# Designing a nanobody against a transposase

The target is a transposase from Pseudomonadota, possibly just one domain of it. Transposases are enzymes that move DNA segments within genomes. The site combines a helix face with a neighbouring β-strand, and the binder is a 121-residue nanobody.

Target sequence: MARPLRFEFAGALYHVTSRGDGREDIFCAVGDRRVFIDVLAGVWGRFNWIIHAYCLMTNHYHLLVEIPDGNLSKGMRELNGVYTQRFNRVYQRVGHVFQGR

Starting nanobody: QVQLQESGGGLEQPGGSLRLSCATSGVDFDDYLIGWYRQAPGKQRELVATFLRGGRTLYADFVEGRFTISRDNAKNTVYLQMNGLRPEDTAVYYCHALELRPGSGRGYLYWGQGTQVTVSS

The two are predicted to dock like this:
Amino acid sequence: MARPLRFEFAGALYHVTSRGDGREDIFCAVGDRRVFIDVLAGVWGRFNWIIHAYCLMTNHYHLLVEIPDGNLSKGMRELNGVYTQRFNRVYQRVGHVFQGR
Amino acid sequence: QVQLQESGGGLEQPGGSLRLSCATSGVDFDDYLIGWYRQAPGKQRELVATFLRGGRTLYADFVEGRFTISRDNAKNTVYLQMNGLRPEDTAVYYCHALELRPGSGRGYLYWGQGTQVTVSS
């Protein structure tokens, strides 16, 4: 599962994973990945991220991302939160989509 | 293969203008977000401007309306029109392509080799 890519000593480079709550799927259809990617692009621009790669599985995702402005936690909260709002609207759900928040 | 080639950099005076070009190949503008990063000596790369899905655009706050990103689909070329240049705009400007293919679930960021912009006071 983990495929760590470690670039040198660029301390702002992260391999990030988020997982569905209770190991539930977070991408149930192709459209869901499209929504996630649109949200990711917005976060990318707003938080000045450098996304080297991403991989969207079924119940989790991976990002390889550089964070020049030290705002990983804030950007991740936005990414998972906005996607959760969209996912819950599409599937008429309430509550958490991602484990740990 | 995705290939990106920047051109149009050069030396300019404060207040002047430059137009950067990024010639692309292997890029479908529907599947990639194309835009510009810059890197000044000793600093980290930062996003300048990019296309988003649906033809929307995003600009960094420091652009302050001075730069305009555009594209010519027939020429497979993305442009950055830079007006009101300032010494702090001095940097290597990189074209980038972020792969967004929802069906594959994977994507990579591609870079050009960069073009130097120098704004001398």
């Amino acid at each position: 599962m983990a495929r760590p890519l470690r670039f040198e000593f660029a301390g702002a480079l992260y391999h990030v994973t988020s997982r569905g709550d209770g190991r539930e799927d977070i991408f149930c259809a192709v459209g869901d990945r499209r929504v996630f990617i649109d949200v990711l692009a917005g976060v990318w621009g707003r938080f000045n991220w450098i996304i080297h790669a991403y991989c969207l599985m079924t119940n989790h995702y991976h990002l390889l991302v550089e964070i020049p402005d030290g705002n990983l936690s804030k950007g991740m909260r936005e990414l998972n939160g906005v996607y959760t709002q969209r996912f819950n609207r599409v599937y008429q759900r309430v509550g958490h989509v991602f484990q740990g928040r | 293969q995705v290939q990106l080639q920047e051109s149009g950099g050069g030396l300019e005076q404060p207040g002047g203008s430059l137009r950067l070009s990024c010639a692309t190949s292997g890029v479908d503008f529907d599947d990639y977000l194309i835009g510009w990063y810059r890197q000044a000596p000793g600093k980290q790369r930062e996003l300048v401007a990019t296309f988003l899905r649906g033809g929307r655009t995003l600009y960094a706050d420091f652009v302050e309306g001075r730069f305009t990103i555009s594209r010519d689909n027939a020429k497979n070329t993305v442009y950055l029109q830079m007006n009101g240049l300032r010494p702090e705009d001095t940097a290597v400007y990189y074209c980038h392509a972020l792969e967004l293919r929802p069906g594959s679930g994977r994507g990579y960021l591609y870079w050009g080799q960069g073009t130097q912009v120098t704004v001398s006071s």

All structures and binding effects here are computed, not measured. Numbering runs sequentially along each chain rather than following an antibody scheme.

At the start, the binder's CDR3 lies along the target's strand, where binder G105, G107 and L109 form backbone hydrogen bonds with target L56, Y54 and H52, respectively. On the helix, target W44 is surrounded by several binder side chains, and target D38 forms a salt bridge with binder R53. Each round makes mutations in the template, the best nanobody so far.

## CDR3 and the target's strand

Would L58V+G107L strengthen the nanobody's grip? No, the predicted grip is far weaker. In the template, CDR2's L58 rests on target G45 and G107 pairs with the target's strand, but the variant has no reliable pose. Glycine needs little room and allows unusual backbone angles, so leucine may disrupt that pairing, although L58V could also contribute.

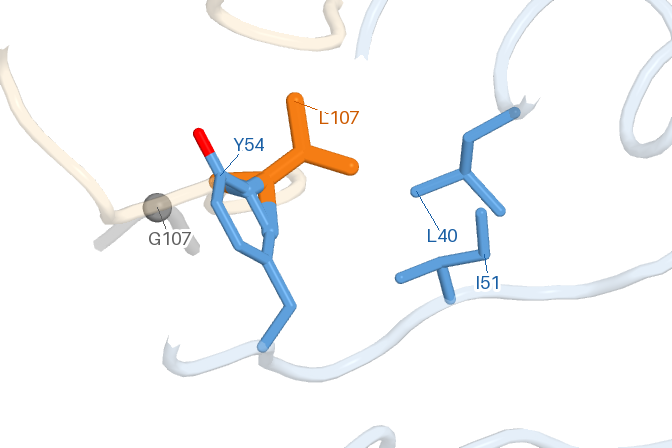
G107L beside target L40, I51 and Y54, with the old side chain gray, the new one orange and target residues blue. Here and below, any dashes link polar atoms that lie close in one sampled model; the text goes by what most predictions agree on, which may be fewer bonds.

Does G103S+Y108V improve predicted binding? Yes, and both CDR3 mutations enter the template. Position 103, previously without a steady partner, makes a backbone hydrogen bond to target R33. V108 only grazes target H52 and A53, whereas tyrosine packed against A53. Binder R101 gains a backbone bond to target Y54, while binder L100 loses its packing on target I37. The loop may be settling into a better register of polar contacts.

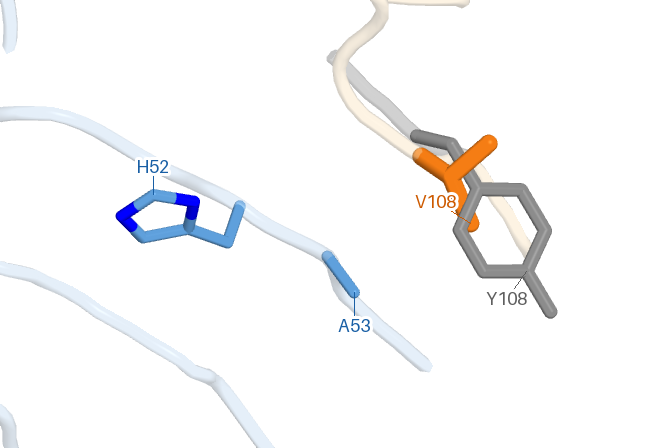
Y108V beside target H52 and A53.

How does R101K+G107S fare against the template? Far worse, by prediction. Both original residues bond to target Y54 through their backbones, and the variant cannot be placed with confidence. Lysine keeps the charge and serine is small, but this second setback involving G107 suggests that even a small side chain may be unwelcome there.

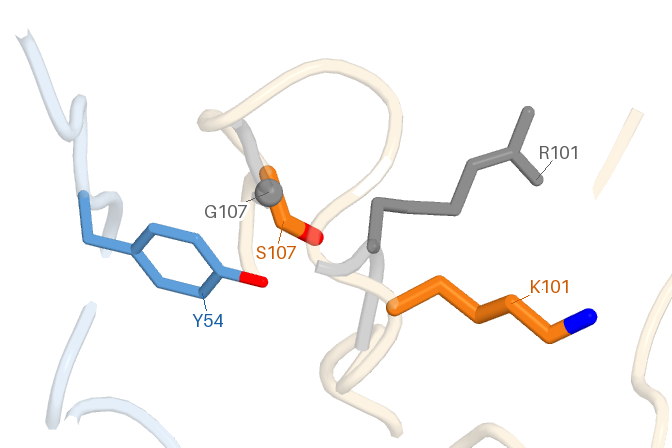
G107S and R101K near target Y54.

True or false: R101I+R106Q changes predicted binding very little. False; it deteriorates. Q106 lies against target C55 as arginine did, but I101 loses the bond to target Y54 and only brushes it. Binder L100 gains packing on target I37 and Y54, while binder R53 loses packing on target D38. The lost contacts, or the two lost charges, may outweigh the gains.

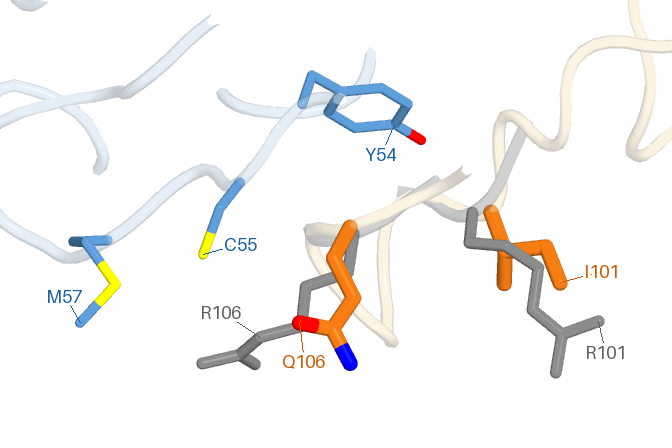
R106Q and R101I with target Y54, C55 and M57.

What is the modelled effect of L98N+L109W on binding? Strongly negative, with no dependable pose. In the template's CDR3, L98 packs against target I51 and Y54, and L109 against target I51 and H52. Asparagine puts a polar group into this hydrophobic patch and tryptophan adds considerable bulk, so either could unseat the loop.

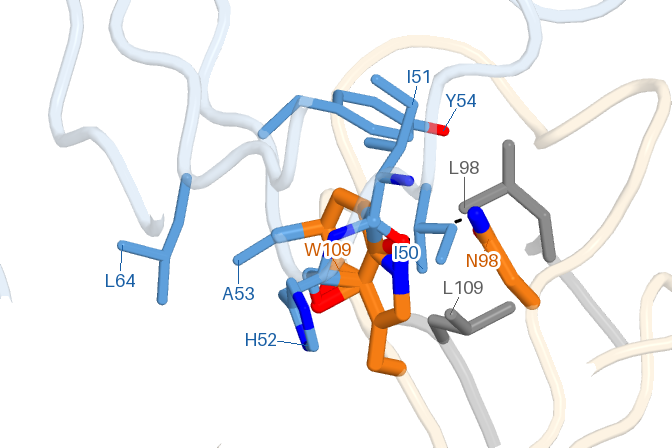
L109W and L98N with target I50, I51, H52, A53, Y54 and L64.

## Between helix and strand

True or false: L33G+L100M is predicted to bind less tightly than the template. False; it is predicted to bind much more tightly and becomes the template. CDR1 gives up L33's contact with target W44. In CDR3, however, M100 packs on target I37, A41 and W44, where leucine only skimmed I37 and Y54. Binder L52 also reaches target A41, though binder R53, L58 and R101 each lose a contact. Long, flexible methionine seems to suit the helix face, perhaps using room freed by G33.

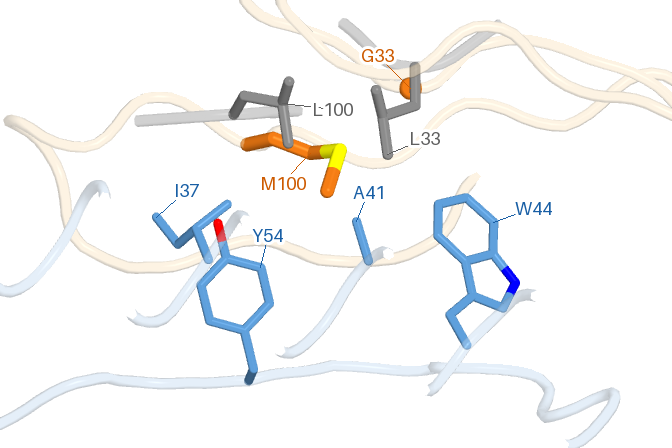
L100M and L33G with target I37, A41, W44 and Y54.

Would G105M+G107H tighten the grip? No, the modelled grip weakens sharply, and no convincing pose emerges. These glycines pair with the backbones of target L56 and Y54. Large side chains at both positions probably crowd the strand or distort the loop.

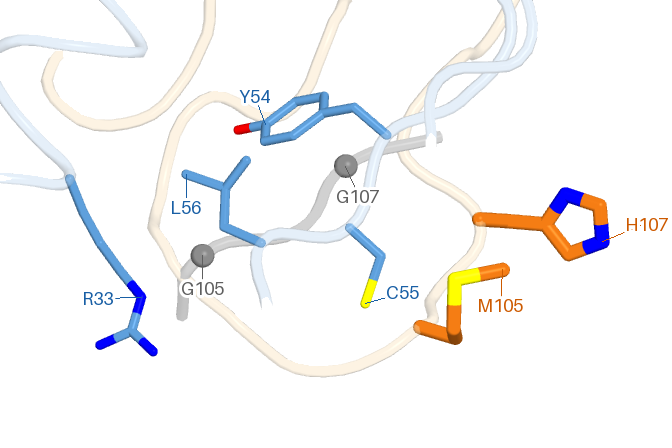
G105M and G107H, laid onto the template's pose, with target R33, Y54, C55 and L56.

Does M100I+G107L improve binding? No, the prediction is much worse, again without a trustworthy pose. Shorter, branched isoleucine may not span target I37, A41 and W44 as methionine does. Yet G107L also appeared in an earlier setback, so the loss cannot be pinned on M100I.

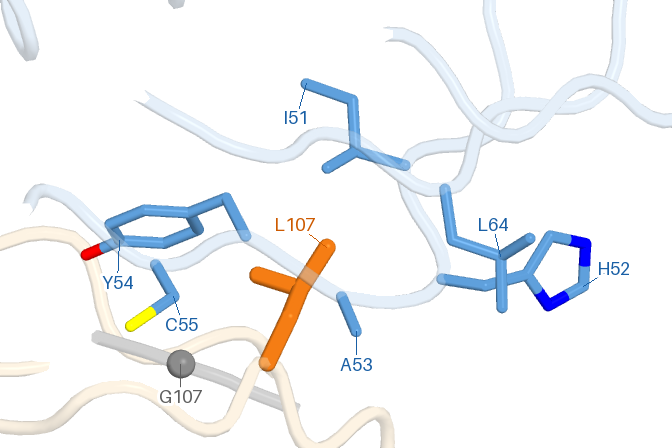
G107L, laid onto the template's pose, with target I51, H52, A53, Y54, C55 and L64.

How does L52I+S103A compare with the template? About equally in predicted binding, and the template stays. In CDR2, isoleucine covers target A41 and W44 just as leucine does. S103 only grazes target V30 in this template, while A103 makes a backbone bond to target R33. That bond evidently needs no serine hydroxyl.

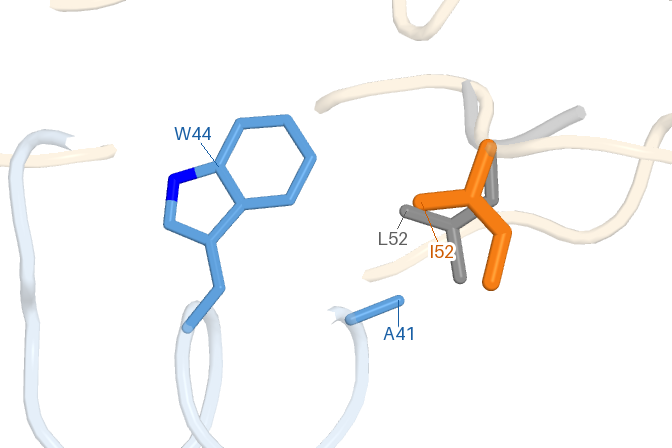
L52I beside target A41 and W44.

True or false: E99D+G107Q makes little difference to computed binding. False; it falls steeply. Both positions keep their backbone bonds to target Y54, and Q107 even packs against it. Binder R53, L58 and L98 gain helix contacts, but binder M100 leaves target A41 and binder G105 loses its bond to target L56. A side chain at 107 may thus be accommodated only by shifting the rest of the loop, though E99D could share responsibility.

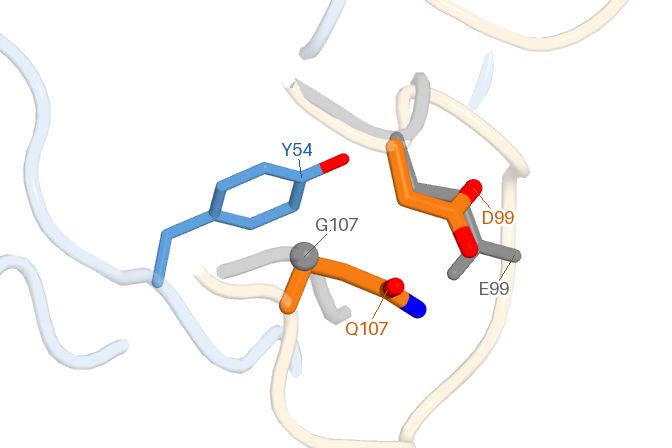
G107Q and E99D near target Y54.

What does G105L+V108I do to predicted binding? The effect is strongly negative. L105 keeps the backbone bond to target L56 and adds packing on target R33, while I108 touches target H52 and A53 as lightly as valine. Binder L58 and L98 gain contacts too. The contacts do not explain the loss; strain from replacing a loop glycine is one possibility.

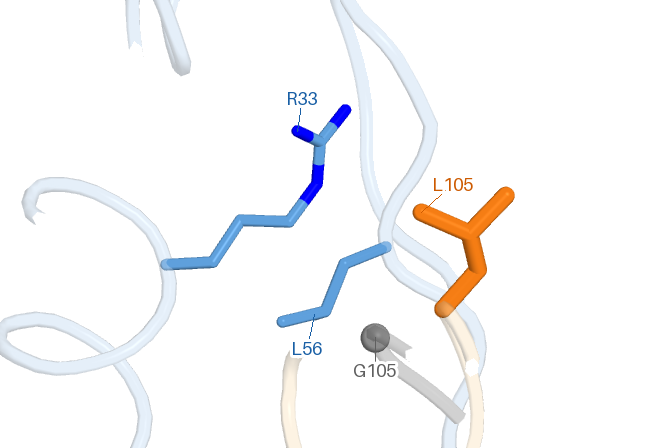
G105L with target R33 and L56.

True or false: L98M+S103G is expected to bind less tightly than the template. True, and by a wide margin. M98 keeps leucine's contacts with target I51 and Y54 and adds W44. G103 has no steady partner, and framework L47 loses its backbone bond to target N48. These small shifts hardly account for the drop, although glycine may loosen the loop's tip.

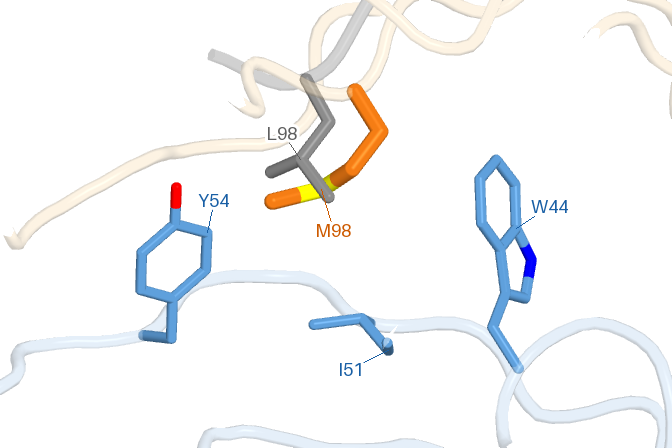
L98M with target W44, I51 and Y54.

Would M100L+V108Y, which restores two starting residues, strengthen the grip? No, the predicted grip weakens. Y108 packs on target A53 again, but L100 holds only target I37, giving up A41 and W44. Binder L98 trades target Y54 for W44, and binder L58 regains target G45. The pattern supports the idea that methionine's reach matters.

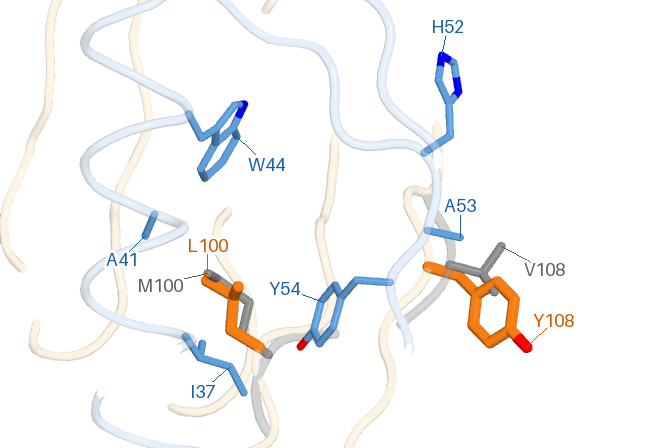
M100L and V108Y with target I37, A41, W44, H52, A53 and Y54.

## CDR2 and the helix face

Does R53E+L58G improve binding? No, computed binding is worse. Binder R53 sits near the like-charged target R34 but forms a salt bridge with target D38. Glutamate replaces that attraction with a negative charge beside D38, a plausible cost. G58 loses leucine's faint contacts with target A41 and G45, and binder L52 slips off target W44. A new salt bridge from framework R45 to target E66 does not appear to compensate.

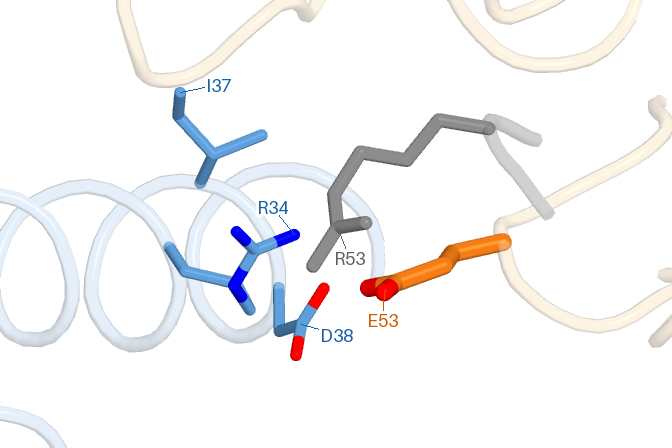
R53E with target R34, I37 and D38.

How does Y32D+L58A fare? Better in the prediction, so both mutations are carried forward. CDR1 position 32 has no steady target contact before or after, and A58 only brushes target G45. The gains lie nearby: binder L52 packs on target G45, and binder R53 on target I37 and A41. Binder L47 and L98 lose contacts with target N48 and Y54, respectively. A smaller residue at 58 may let CDR2 settle against the helix, though an indirect effect of D32 is also possible.

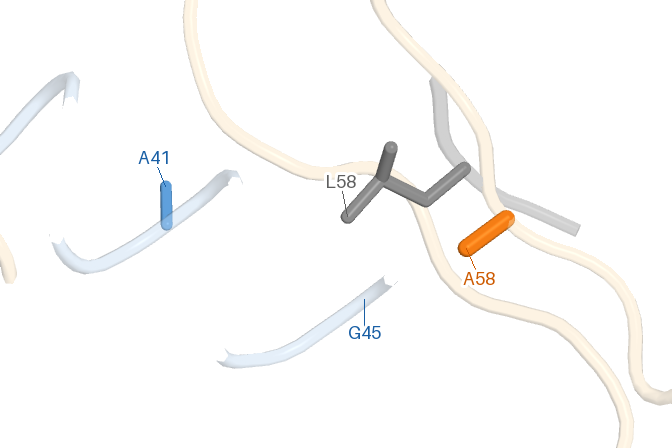
L58A beside target A41 and G45.

True or false: R56N+R106L changes predicted binding very little. True, and the template is kept. N56 loses the hydrogen bond that binder R56 makes to the backbone of target D38, while L106 packs on target C55 as arginine did. Neither arginine seems essential, unless the two effects cancel.

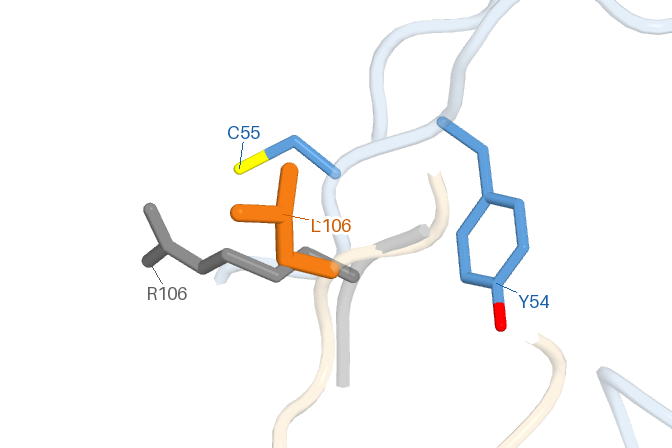
R106L with target Y54 and C55.

What is the predicted effect of L52I+G107W? Strongly negative, leaving no credible pose. The template's L52 covers target A41, W44 and G45, and G107 bonds to target Y54. Since L52I was tolerated in an earlier template, suspicion falls on the bulky tryptophan beside the strand.

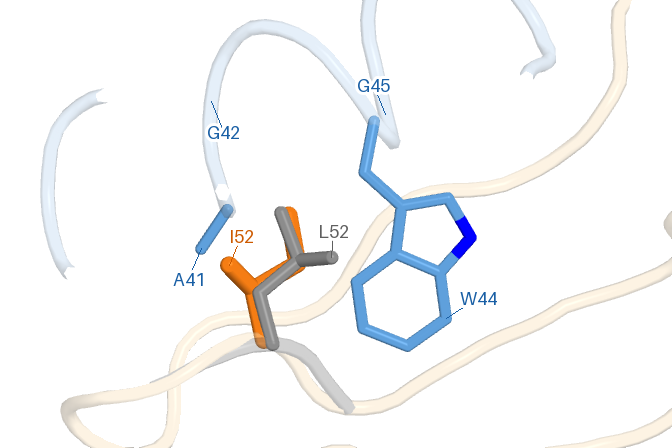
L52I, laid onto the template's pose, with target A41, G42, W44 and G45.

True or false: R56K+L109F binds less tightly in the model. True. K56 loses the bond to target D38's backbone. F109 keeps leucine's strand contacts and adds target I50, and binder L47 regains target N48, but binder L52 leaves target G45. Losing the D38 bond was tolerated with N56, so the larger ring at 109 may be shifting the binder unfavorably.

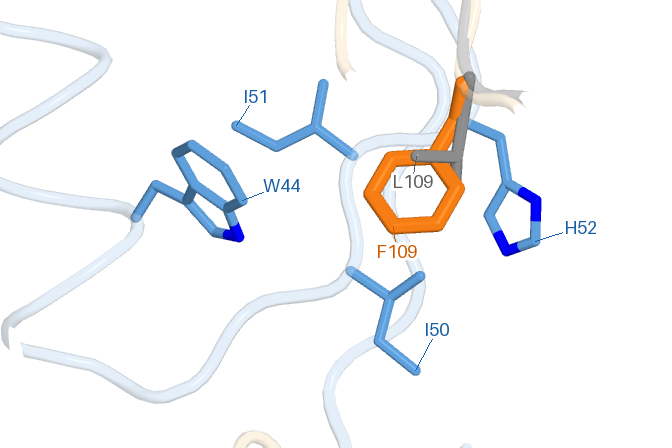
L109F with target W44, I50, I51 and H52.

Would M100L+R101L strengthen the grip? No, it is predicted to be far weaker. M100 now spans target I37, L40, A41 and W44, whereas leucine reaches only I37. L101 gains a backbone bond to target Y54, which arginine only grazed, and binder L47 regains target N48. However, binder L52 loses target G45, and binder R53 loses target I37 and A41. Thinner packing along the helix is the likely cost.

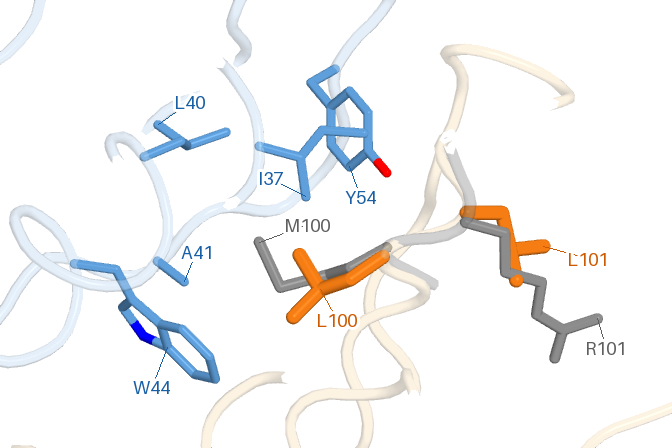
M100L and R101L with target I37, L40, A41, W44 and Y54.

## What this target wants

The best design carries Y32D+L33G+L58A+L100M+G103S+Y108V. It has a confidently modelled interface and is predicted to bind far better than the start.

Final nanobody: QVQLQESGGGLEQPGGSLRLSCATSGVDFDDDGIGWYRQAPGKQRELVATFLRGGRTAYADFVEGRFTISRDNAKNTVYLQMNGLRPEDTAVYYCHALEMRPSSGRGVLYWGQGTQVTVSS

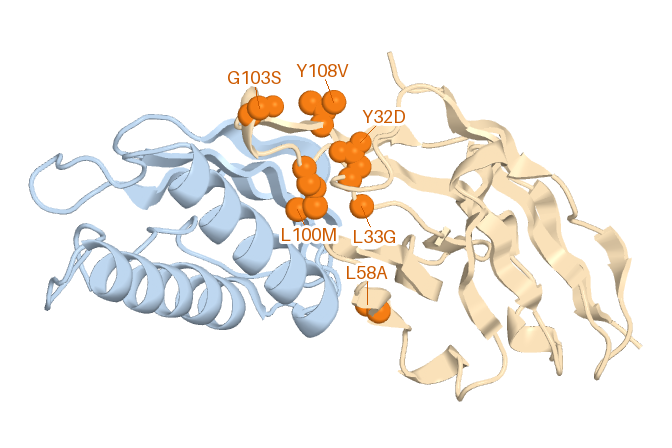
The final complex, with the target pale blue, the binder pale orange and side chains that differ from the start as orange spheres.

Along the strand, the predictions favor backbone pairing from binder G105, G107 and L109 to target L56, Y54 and H52. Every variant replacing either glycine fares far worse, although each carries a second mutation. Leucines at binder 98 and 109, packed on target I51, are preferred to the polar, longer or aromatic alternatives tried.

On the helix, the predictions favor methionine at binder 100, spanning target I37, L40, A41 and W44. It is flanked by leucine or isoleucine at binder 52 and by binder R53, which pairs with target D38. Binder Y37, T50 and H96 also contact target W44, and binder W111 covers target I50. Smaller residues at binder 33, 58 and 108 accompany the gains, while binder 103 and 106 appear to allow some variation.

The modelling argues against side chains at binder 105 and 107, branched replacements for binder M100, and a negative charge facing target D38. Above all, it favors preserving helix packing and strand pairing together, since an added contact often comes with a worse predicted fit overall.